The target is an acyl carrier protein from Serratia, one of a family of small proteins that shuttle acyl chains between enzymes. The site of interest is a loop and its neighboring helices, and the binder is an antibody Fv.

Target sequence: MTNKTREKLEKDLCELAAMLAWVDPEDVTPNTSLSVIGLDSLGSIELVARVEAHFGFMFPEKNIPMLDTVIEIVNYAERVVKEISEVDGT

Starting antibody: VH: QVQLVQSGAEVKKPGASVKVSCKASGYIFKFFPVNWMRQAPGQGLEWMGWIHHSRDSTTYADKFQGRVTFTLDTSISTAYMELSRLRSDDTAVYYCARGGLYFLGAQYWGQGTLVTVSS VL: DVVMTQSPLSLPVTLGQPASISCRSSQSFLLSSGSTFVHWYLQKPGQSPQLLIYLVSNRFSGVPDRFSGSGSGTDFTLKISRVEAEDVGVYYCMQADPTLITFGQGTKLEIK

Structure prediction before any mutation:
Amino acid sequence: MTNKTREKLEKDLCELAAMLAWVDPEDVTPNTSLSVIGLDSLGSIELVARVEAHFGFMFPEKNIPMLDTVIEIVNYAERVVKEISEVDGT
Amino acid sequence: QVQLVQSGAEVKKPGASVKVSCKASGYIFKFFPVNWMRQAPGQGLEWMGWIHHSRDSTTYADKFQGRVTFTLDTSISTAYMELSRLRSDDTAVYYCARGGLYFLGAQYWGQGTLVTVSS
Amino acid sequence: DVVMTQSPLSLPVTLGQPASISCRSSQSFLLSSGSTFVHWYLQKPGQSPQLLIYLVSNRFSGVPDRFSGSGSGTDFTLKISRVEAEDVGVYYCMQADPTLITFGQGTKLEIK
Repeated sequence: MTNKTREKLEKDLCELAAMLAWVDPEDVTPNTSLSVIGLDSLGSIELVARVEAHFGFMFPEKNIPMLDTVIEIVNYAERVVKEISEVDGT
Repeated sequence: QVQLVQSGAEVKKPGASVKVSCKASGYIFKFFPVNWMRQAPGQGLEWMGWIHHSRDSTTYADKFQGRVTFTLDTSISTAYMELSRLRSDDTAVYYCARGGLYFLGAQYWGQGTLVTVSS
Repeated sequence: DVVMTQSPLSLPVTLGQPASISCRSSQSFLLSSGSTFVHWYLQKPGQSPQLLIYLVSNRFSGVPDRFSGSGSGTDFTLKISRVEAEDVGVYYCMQADPTLITFGQGTKLEIK
């Protein structure tokens, strides 16, 4: 994933997290603790679903672990992308 | 290479059921949902739903709810679609598909399975 | 449910002339960032559909640069700058979101 693409995804996720937690978008950065700003489990599911839509794959765990920052979510997704790419030969 | 290979054509009578298989290769099966579409003769594409092992969940399009069942056998990387209580307007080519990395949708398509329902 | 409406449904075109197909989504706010998961497919006679354009404007590998996609919100367009004989078939727009996939009705492109 390119730096510009990652930055856009991180921005979009921060905006979504702010909307879901009912906080000012300026208060959410990629490092902001999502649990501290009050993101609930429904909001976390929706945030992860946006990541899945962006990457085109579904996280392998039924009960998706709550990653506490946007950076952690994107890093996890990129590790899965690397695993897929190694098998698909891309 | 990602490949989706479907079972062969079927001829059925009204009221019967059909089960179409879709064998996947060339990718990590558990990471991607399998989509099912159909296309009646001379008509457009219609999404029937999807199934994904990783989420242990299945989504059926409203039109097919109650008549279609999706299953997976991950040990052989194969998805199945079973449509019950067949009627003549279920005559169609049925497709399975997988999305691409970086987008939801359908990048890789099976070759299609013609199901003909006639009395 | 989301409805994708294509226009025109039939598109006779003279070889070498441009073609334009539009697609309108019934819901623009389904995803807060817009409906960026819009794709275009070509189904040539007797074949499975093949991907042309993904995520509104990205050409899939091997697709000629005479094909382009654009749009935002609810309105999306596929353009062919100069139609060739091999472009004949039915074009579908499709919206994918985390909960469902919806196809447009299709646009049959023919050489007149």

All structures and rankings here come from prediction, and none reflects a measured affinity. Antibody residues are marked HC (heavy chain) or LC (light chain), and unmarked residues belong to the target. Numbering is sequential along each chain rather than by an antibody scheme. Each step mutates the best design so far, beginning with an antibody that cannot be placed reliably on the target.

## Step 1: Two aromatics

What does HC Phe32→Arg/Trp50→Tyr do, in CDR-H1 and CDR-H2, where no contacts can yet be assigned? It ranks worse than the start. The placement remains uncertain, so no contact explains why.

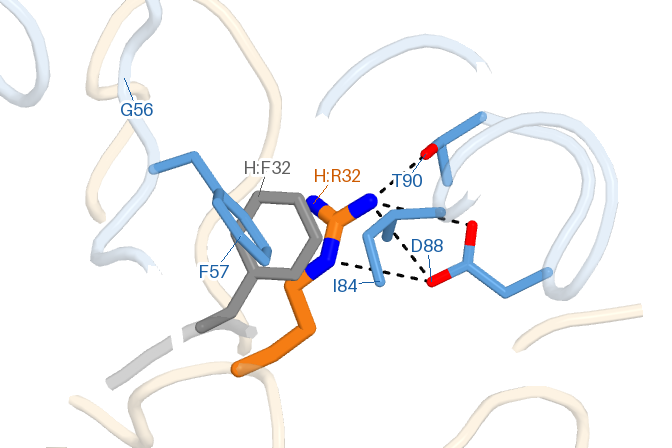
HC Phe32→Arg near Phe57, Ile84 and Asp88, with the old side chain gray, the new one orange and target residues blue. Dashes in these pictures mark polar contacts in a single prediction; the text counts only contacts that most of the models share.

## Step 2: Larger side chains

How about HC Ile28→Tyr/Asp56→Glu, in the same two loops and also without known partners? This pair comes out behind in the prediction, again with no dependable structure to interpret.

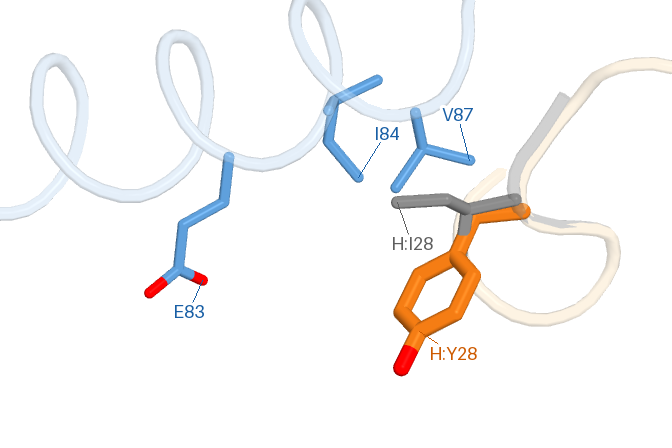
HC Ile28→Tyr beside Glu83, Ile84 and Val87.

## Step 3: One hydroxyl

Does HC Phe32→Tyr, which only adds a hydroxyl to the ring, make a difference? The calculation disfavors it. Contacts remain unclear, but both replacements tried here add polarity, so the position may prefer a nonpolar side chain.

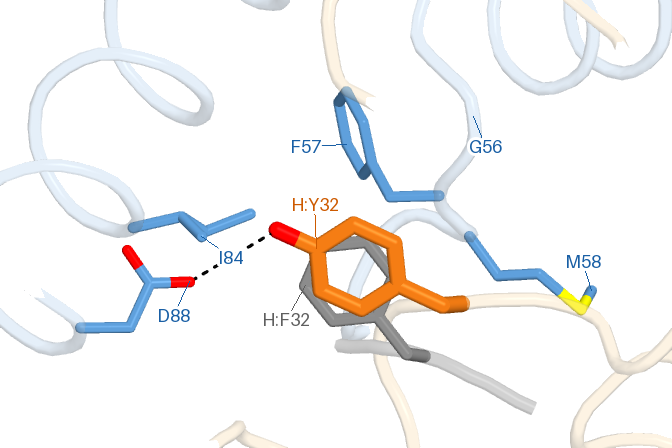
HC Phe32→Tyr with Phe57, Met58 and Ile84.

## Step 4: From ring to branch

What follows from HC Phe103→Ile, at a CDR-H3 position with no established contacts? Predicted binding improves, and this becomes the best design so far.

The antibody now has a well-defined placement, although HC Ile103 only grazes Gly56. Removing the bulky ring may let the rest of the loop settle against the target.

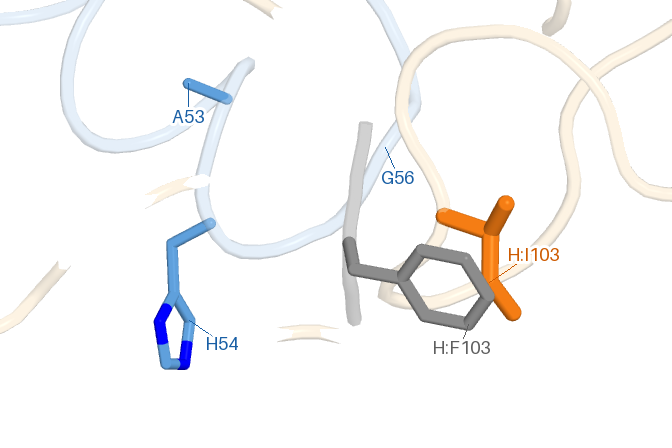
HC Phe103→Ile near Ala53, His54 and Gly56.

## Step 5: A tyrosine and a leucine

HC Tyr102 rests against His54 and Phe55 and shares a backbone hydrogen bond with the latter, while LC Leu31 in CDR-L1 brushes Arg50. What happens with HC Tyr102→Ile/LC Leu31→Gln?

The design ranks far worse, and its placement becomes uncertain. Losing the ring's packing could unsettle the backbone bond too, though the two mutations are not tested separately.

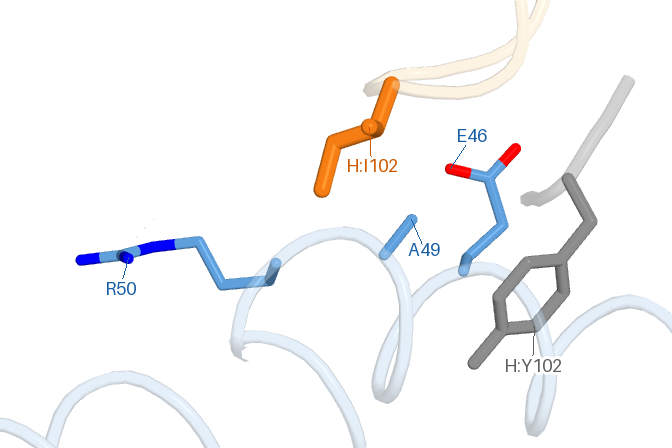
HC Tyr102→Ile with Glu46, Ala49 and Arg50, the old binder overlaid on the new pose.

## Step 6: CDR-H3 and CDR-L1

LC Phe37 lies against Arg50, Ala53 and His54, whereas HC Ile103 and LC Leu31 only skim Gly56 and Arg50, respectively. How does HC Ile103→Pro/LC Leu31→Ser/LC Phe37→Leu fare?

Predicted binding is sharply reduced, and no reliable arrangement emerges. Proline may distort CDR-H3, or the smaller LC side chains may give up useful packing.

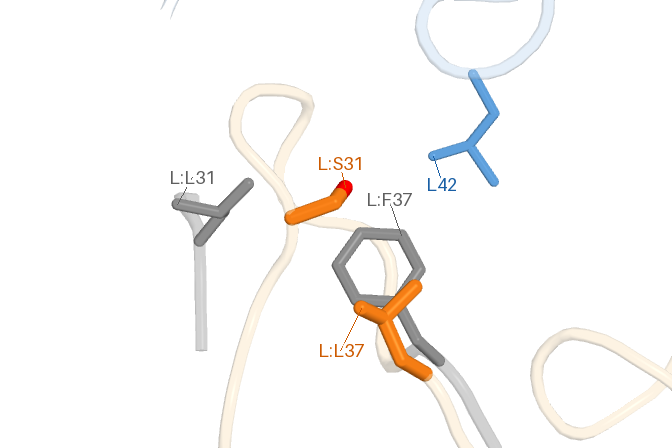
LC Leu31→Ser/Phe37→Leu with target Leu42, the old binder overlaid on the new pose.

## Step 7: Conservative changes in CDR-H1

HC Ile28 has no lasting contact, while HC Phe31 nestles among Phe57, Val80, Glu83 and Ile84 and pairs its backbone with that of Met58. What does HC Ile28→Leu/Phe31→Tyr bring?

It comes out ahead in the prediction, and both mutations are kept. HC Tyr31 retains the old contacts, reaches Pro60 and hydrogen-bonds to Glu83. HC Leu28 finds no steady partner, and LC Phe37 leaves Arg50. Tyrosine plausibly suits a hydrophobic patch with a polar rim, but its contribution is not isolated.

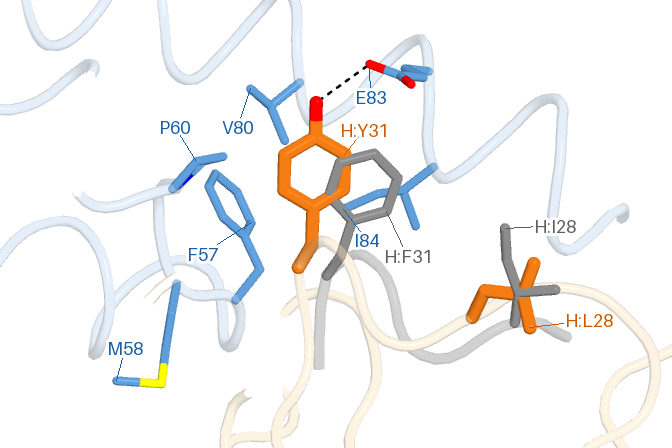
HC Ile28→Leu/Phe31→Tyr among Phe57, Pro60, Glu83 and Ile84.

## Step 8: Three loops at once

HC Ser54 in CDR-H2 touches Pro60, HC Gly99 in CDR-H3 has no stable partner, and LC Phe37 covers Ala53 and His54. Where does HC Ser54→Gly/HC Gly99→Arg/LC Phe37→Leu land?

The modelled interaction gets stronger, so all three carry forward. HC Arg99 meets Gly56, HC Gly54 hardly reaches Pro60, and LC Leu37 loses steady contact. Elsewhere, framework residue HC Val2 gains Asp88, LC Ser32 packs and hydrogen-bonds with Asp12, and HC Tyr31 lets go of Glu83. Such scattered changes suggest a shift in how the antibody sits, and the Glu83 bond appears dispensable.

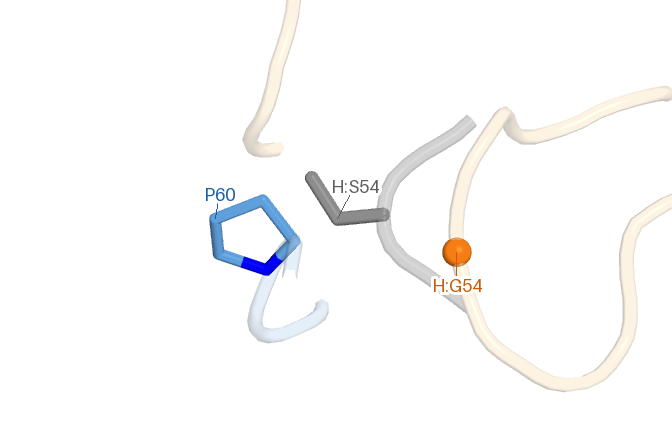
HC Ser54→Gly beside Pro60, the old binder overlaid on the new pose.

## Step 9: Polar residues in CDR-H3

HC Arg99 leans on Gly56, HC Gly100 just reaches it, and HC Tyr102 holds Phe55 through packing and its backbone bond. What is the effect of HC Arg99→Lys/Gly100→Asp/Tyr102→Asn?

The calculation strongly disfavors it, and the placement is no longer trustworthy. As in step 5, losing the aromatic ring may be costly, though replacing a flexible glycine could also strain the loop.

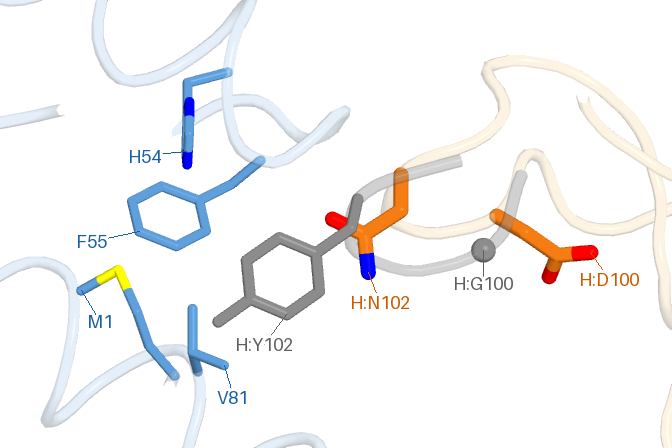
HC Gly100→Asp/Tyr102→Asn near His54, Phe55 and Val81.

## Step 10: A charge reversal

HC Lys30 in CDR-H1 lies against Pro60, and LC Ser35 in CDR-L1 has no regular contact. Does HC Lys30→Asp/LC Ser35→Tyr change the ranking?

Predicted binding is about the same, and neither mutation is kept. HC Asp30 still meets Pro60, LC Tyr35 grazes Thr5, and LC Ser32 loses its packing with Asp12. Pro60 is uncharged, which may be why either charge fits beside it.

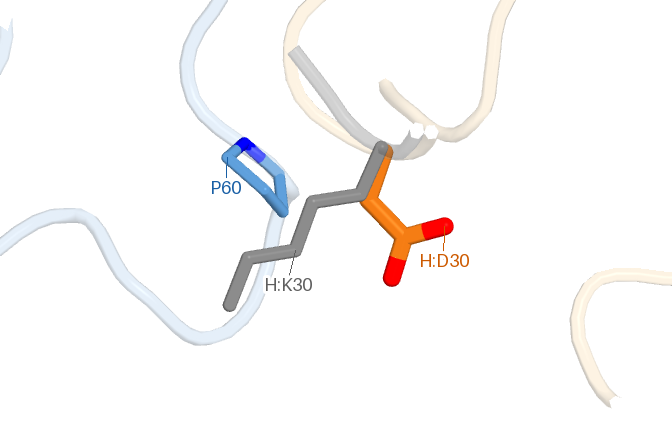
HC Lys30→Asp next to Pro60.

## Step 11: CDR-L3

What about LC Asp97→Leu/Leu100→Pro, at two positions that make no consistent contact? The variant ranks roughly level, leaving the best design so far in place. LC Ser32 parts from Asp12, and neither new residue engages the target, suggesting that this loop contributes little directly.

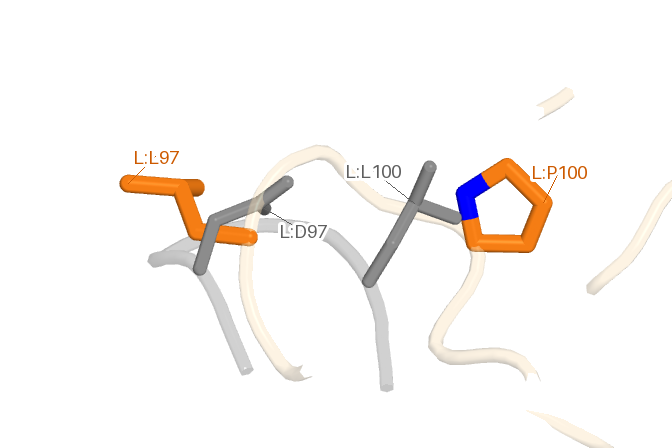
LC Asp97→Leu/Leu100→Pro, with no target residue close enough to draw.

## Step 12: From branch to ring

HC Leu101 in CDR-H3 sits against the hydrophobic trio Phe57, Val81 and Ile84. How does that patch respond to HC Leu101→Trp?

The modelled interaction gets much weaker, and the antibody has no clear position. Tryptophan is hydrophobic too, so the likely problem is shape: its rigid double ring may not fit where leucine does.

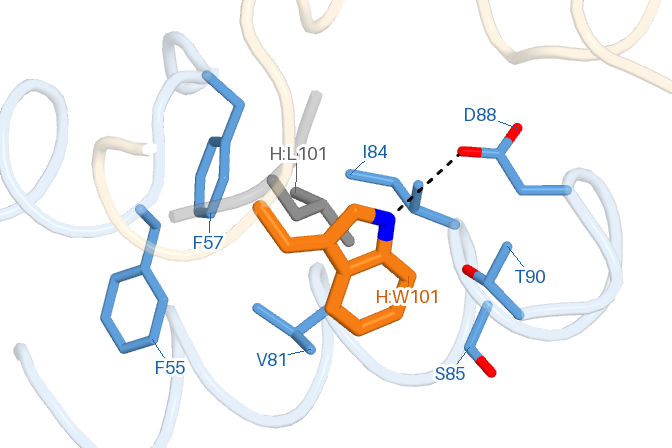
HC Leu101→Trp among Phe55, Phe57, Val81 and Ile84.

## Step 13: One smaller, one larger

In the best design so far, HC Leu28 now packs against Glu83, Ile84 and Val87, while HC Ile103 has no steady partner. What comes of HC Leu28→Ala/Ile103→Phe?

It falls far behind in the prediction. Neither new residue holds a contact, although HC Tyr102 picks up Met1. Alanine seems too short to reach the helix, and phenylalanine undoes step 4, so both may contribute.

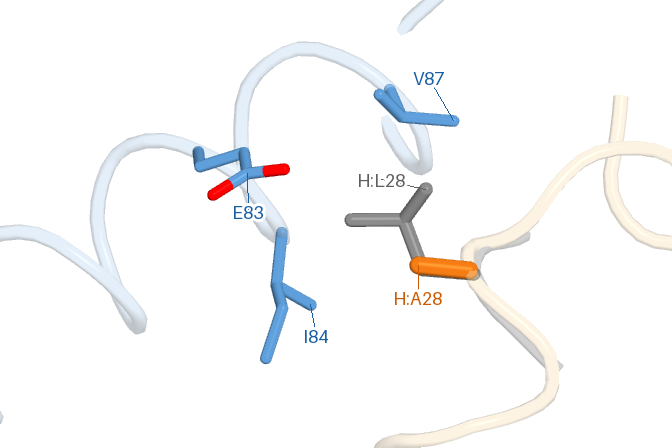
HC Leu28→Ala facing Glu83, Ile84 and Val87.

## Step 14: Two tryptophans

HC Gly26 in CDR-H1 skims Val87 and Asp88, and HC Leu101 occupies its hydrophobic patch. How does HC Gly26→Trp/Leu101→Trp compare?

It ranks far worse, with no dependable placement. Step 12 suggests that HC Trp101 is enough to explain this, so little can be concluded about HC Trp26.

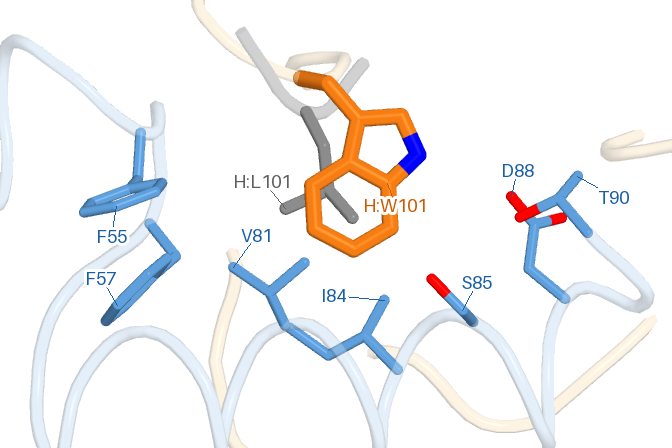
HC Leu101→Trp with Phe57, Val81 and Ile84.

## Step 15: An acid, an amide and a proline

HC Lys30 contacts Pro60, HC Leu104 in CDR-H3 rests on Gly56, and LC Leu100 has no partner. What does HC Lys30→Asp/HC Leu104→Gln/LC Leu100→Pro do?

Predicted binding is essentially unchanged, and the set is dropped. HC Asp30 keeps Pro60, LC Pro100 stays unengaged, and HC Gln104 hydrogen-bonds to the Ala53 backbone. That bond may be offset by lost contacts between HC Trp50 and Met58 and between LC Ser32 and Asp12.

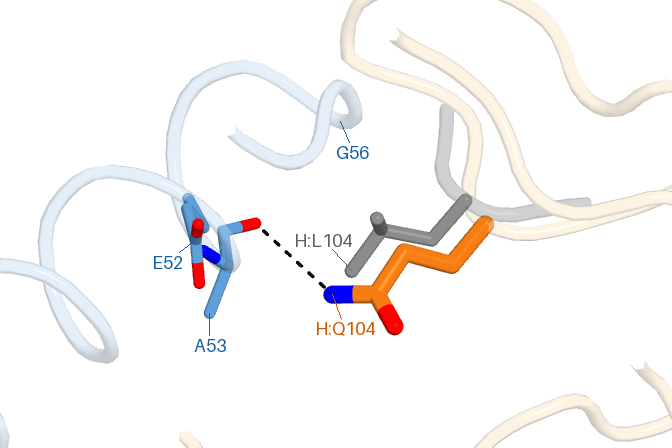
HC Leu104→Gln near Glu52, Ala53 and Gly56.

## Step 16: Moving a positive charge

HC Lys30 sits by Pro60, while LC Thr99 in CDR-L3 makes no lasting contact. Where does HC Lys30→Ile/LC Thr99→Arg rank?

It comes out behind in the prediction. HC Ile30 still touches Pro60 and LC Arg99 finds no partner, so the contacts do not explain the decline.

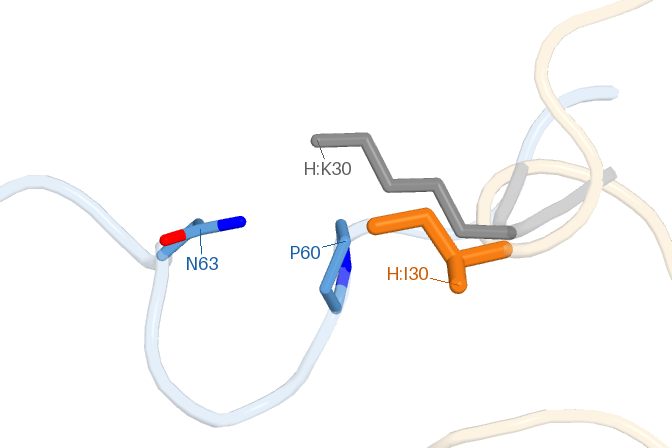
HC Lys30→Ile beside Pro60 and Asn63.

## Step 17: Across the heavy-chain loops

HC Tyr27 brushes Val87 and Asp88, HC Arg55 forms a salt bridge with Glu52 and touches Lys62, and HC Leu101 meets Phe57, Val81 and Ile84. What happens with HC Tyr27→Met/Arg55→Gln/Leu101→Tyr?

Predicted binding drops steeply, and the placement becomes unreliable. Glutamine cannot form the salt bridge, and tyrosine may crowd the patch as tryptophan seems to, but the effects cannot be separated.

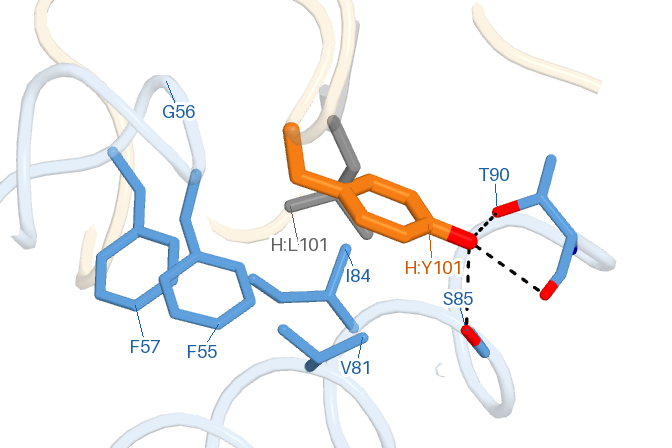
HC Leu101→Tyr among Phe55, Phe57, Val81 and Ile84.

## Step 18: Around Pro60

HC Lys30 and HC His53 both lie against Pro60, and the histidine, in CDR-H2, also hydrogen-bonds to its backbone. How does HC Lys30→Asp/His53→Ala fare?

The calculation favors it, and both mutations are kept. HC Asp30 stays on Pro60, while HC Ala53 has no steady contact. HC Tyr31 gains packing with Phe59 and a hydrogen bond to Asn63, and HC Gly54 forms a backbone bond with Glu61, though LC Ser32 loses its packing with Asp12. The earlier variants containing HC Asp30 rank level, hinting that the small alanine lets the target loop draw closer, but alanine is never tested alone.

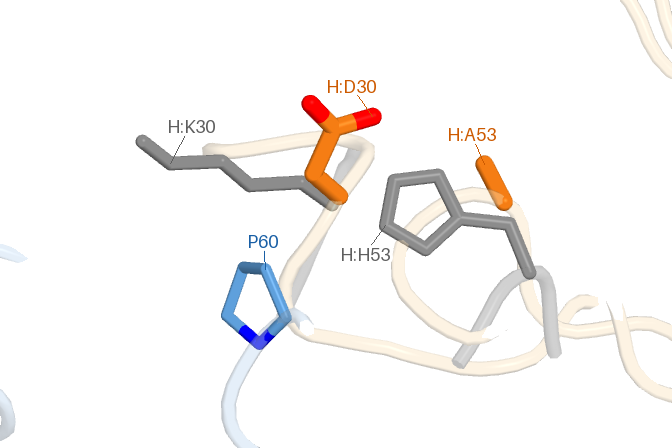
HC Lys30→Asp/His53→Ala around Pro60.

The design from step 18 is the best overall, ranking far better than the start with a confidently predicted interface. It carries HC Ile28→Leu/Lys30→Asp/Phe31→Tyr/His53→Ala/Ser54→Gly/Gly99→Arg/Phe103→Ile and LC Phe37→Leu.

Final antibody: VH: QVQLVQSGAEVKKPGASVKVSCKASGYLFDYFPVNWMRQAPGQGLEWMGWIHAGRDSTTYADKFQGRVTFTLDTSISTAYMELSRLRSDDTAVYYCARRGLYILGAQYWGQGTLVTVSS VL: DVVMTQSPLSLPVTLGQPASISCRSSQSFLLSSGSTLVHWYLQKPGQSPQLLIYLVSNRFSGVPDRFSGSGSGTDFTLKISRVEAEDVGVYYCMQADPTLITFGQGTKLEIK

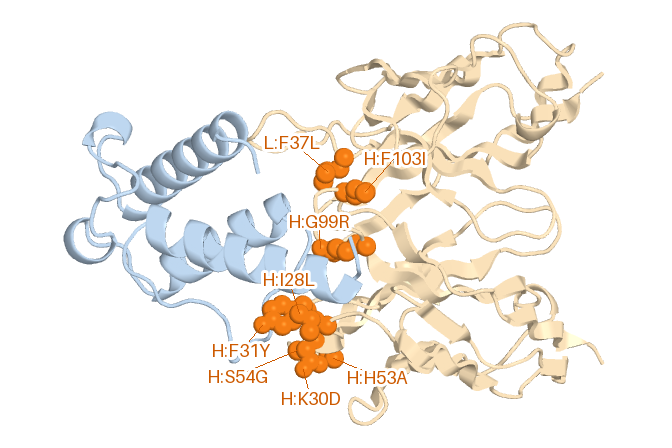
The final complex, with the target pale blue, the antibody pale orange and side chains that differ from the start as orange spheres.

## What this target wants

The predictions favor a heavy chain that covers the hydrophobic surface around Phe57 and Ile84 with well-fitted side chains: aromatic HC Tyr31 and HC Phe32, and aliphatic HC Leu101 and HC Leu28.

Along the target loop, the favored design relies on backbone hydrogen bonds, from HC Tyr102 to Phe55, HC Tyr31 and HC His52 to Met58, and HC Gly54 to Glu61. Small residues at HC positions 53 and 54 may make room for this approach. Two salt bridges complete the modelled interface, HC Arg55 with Glu52 and HC Arg98 with Asp88, though neither is tested alone. The light chain adds hydrogen bonds from LC Ser32 to Arg50 and LC Ser33 to Lys8.

The clearest things to avoid, each disfavored as a single mutation, are HC Trp101, HC Phe103 and HC Tyr32. Combinations that replace HC Tyr102, shorten HC Leu28 or neutralize HC Arg55 also rank far worse. Overall, the predictions favor keeping these rings, leucines and arginines in place, with modestly sized neighbors that leave them room to reach the target.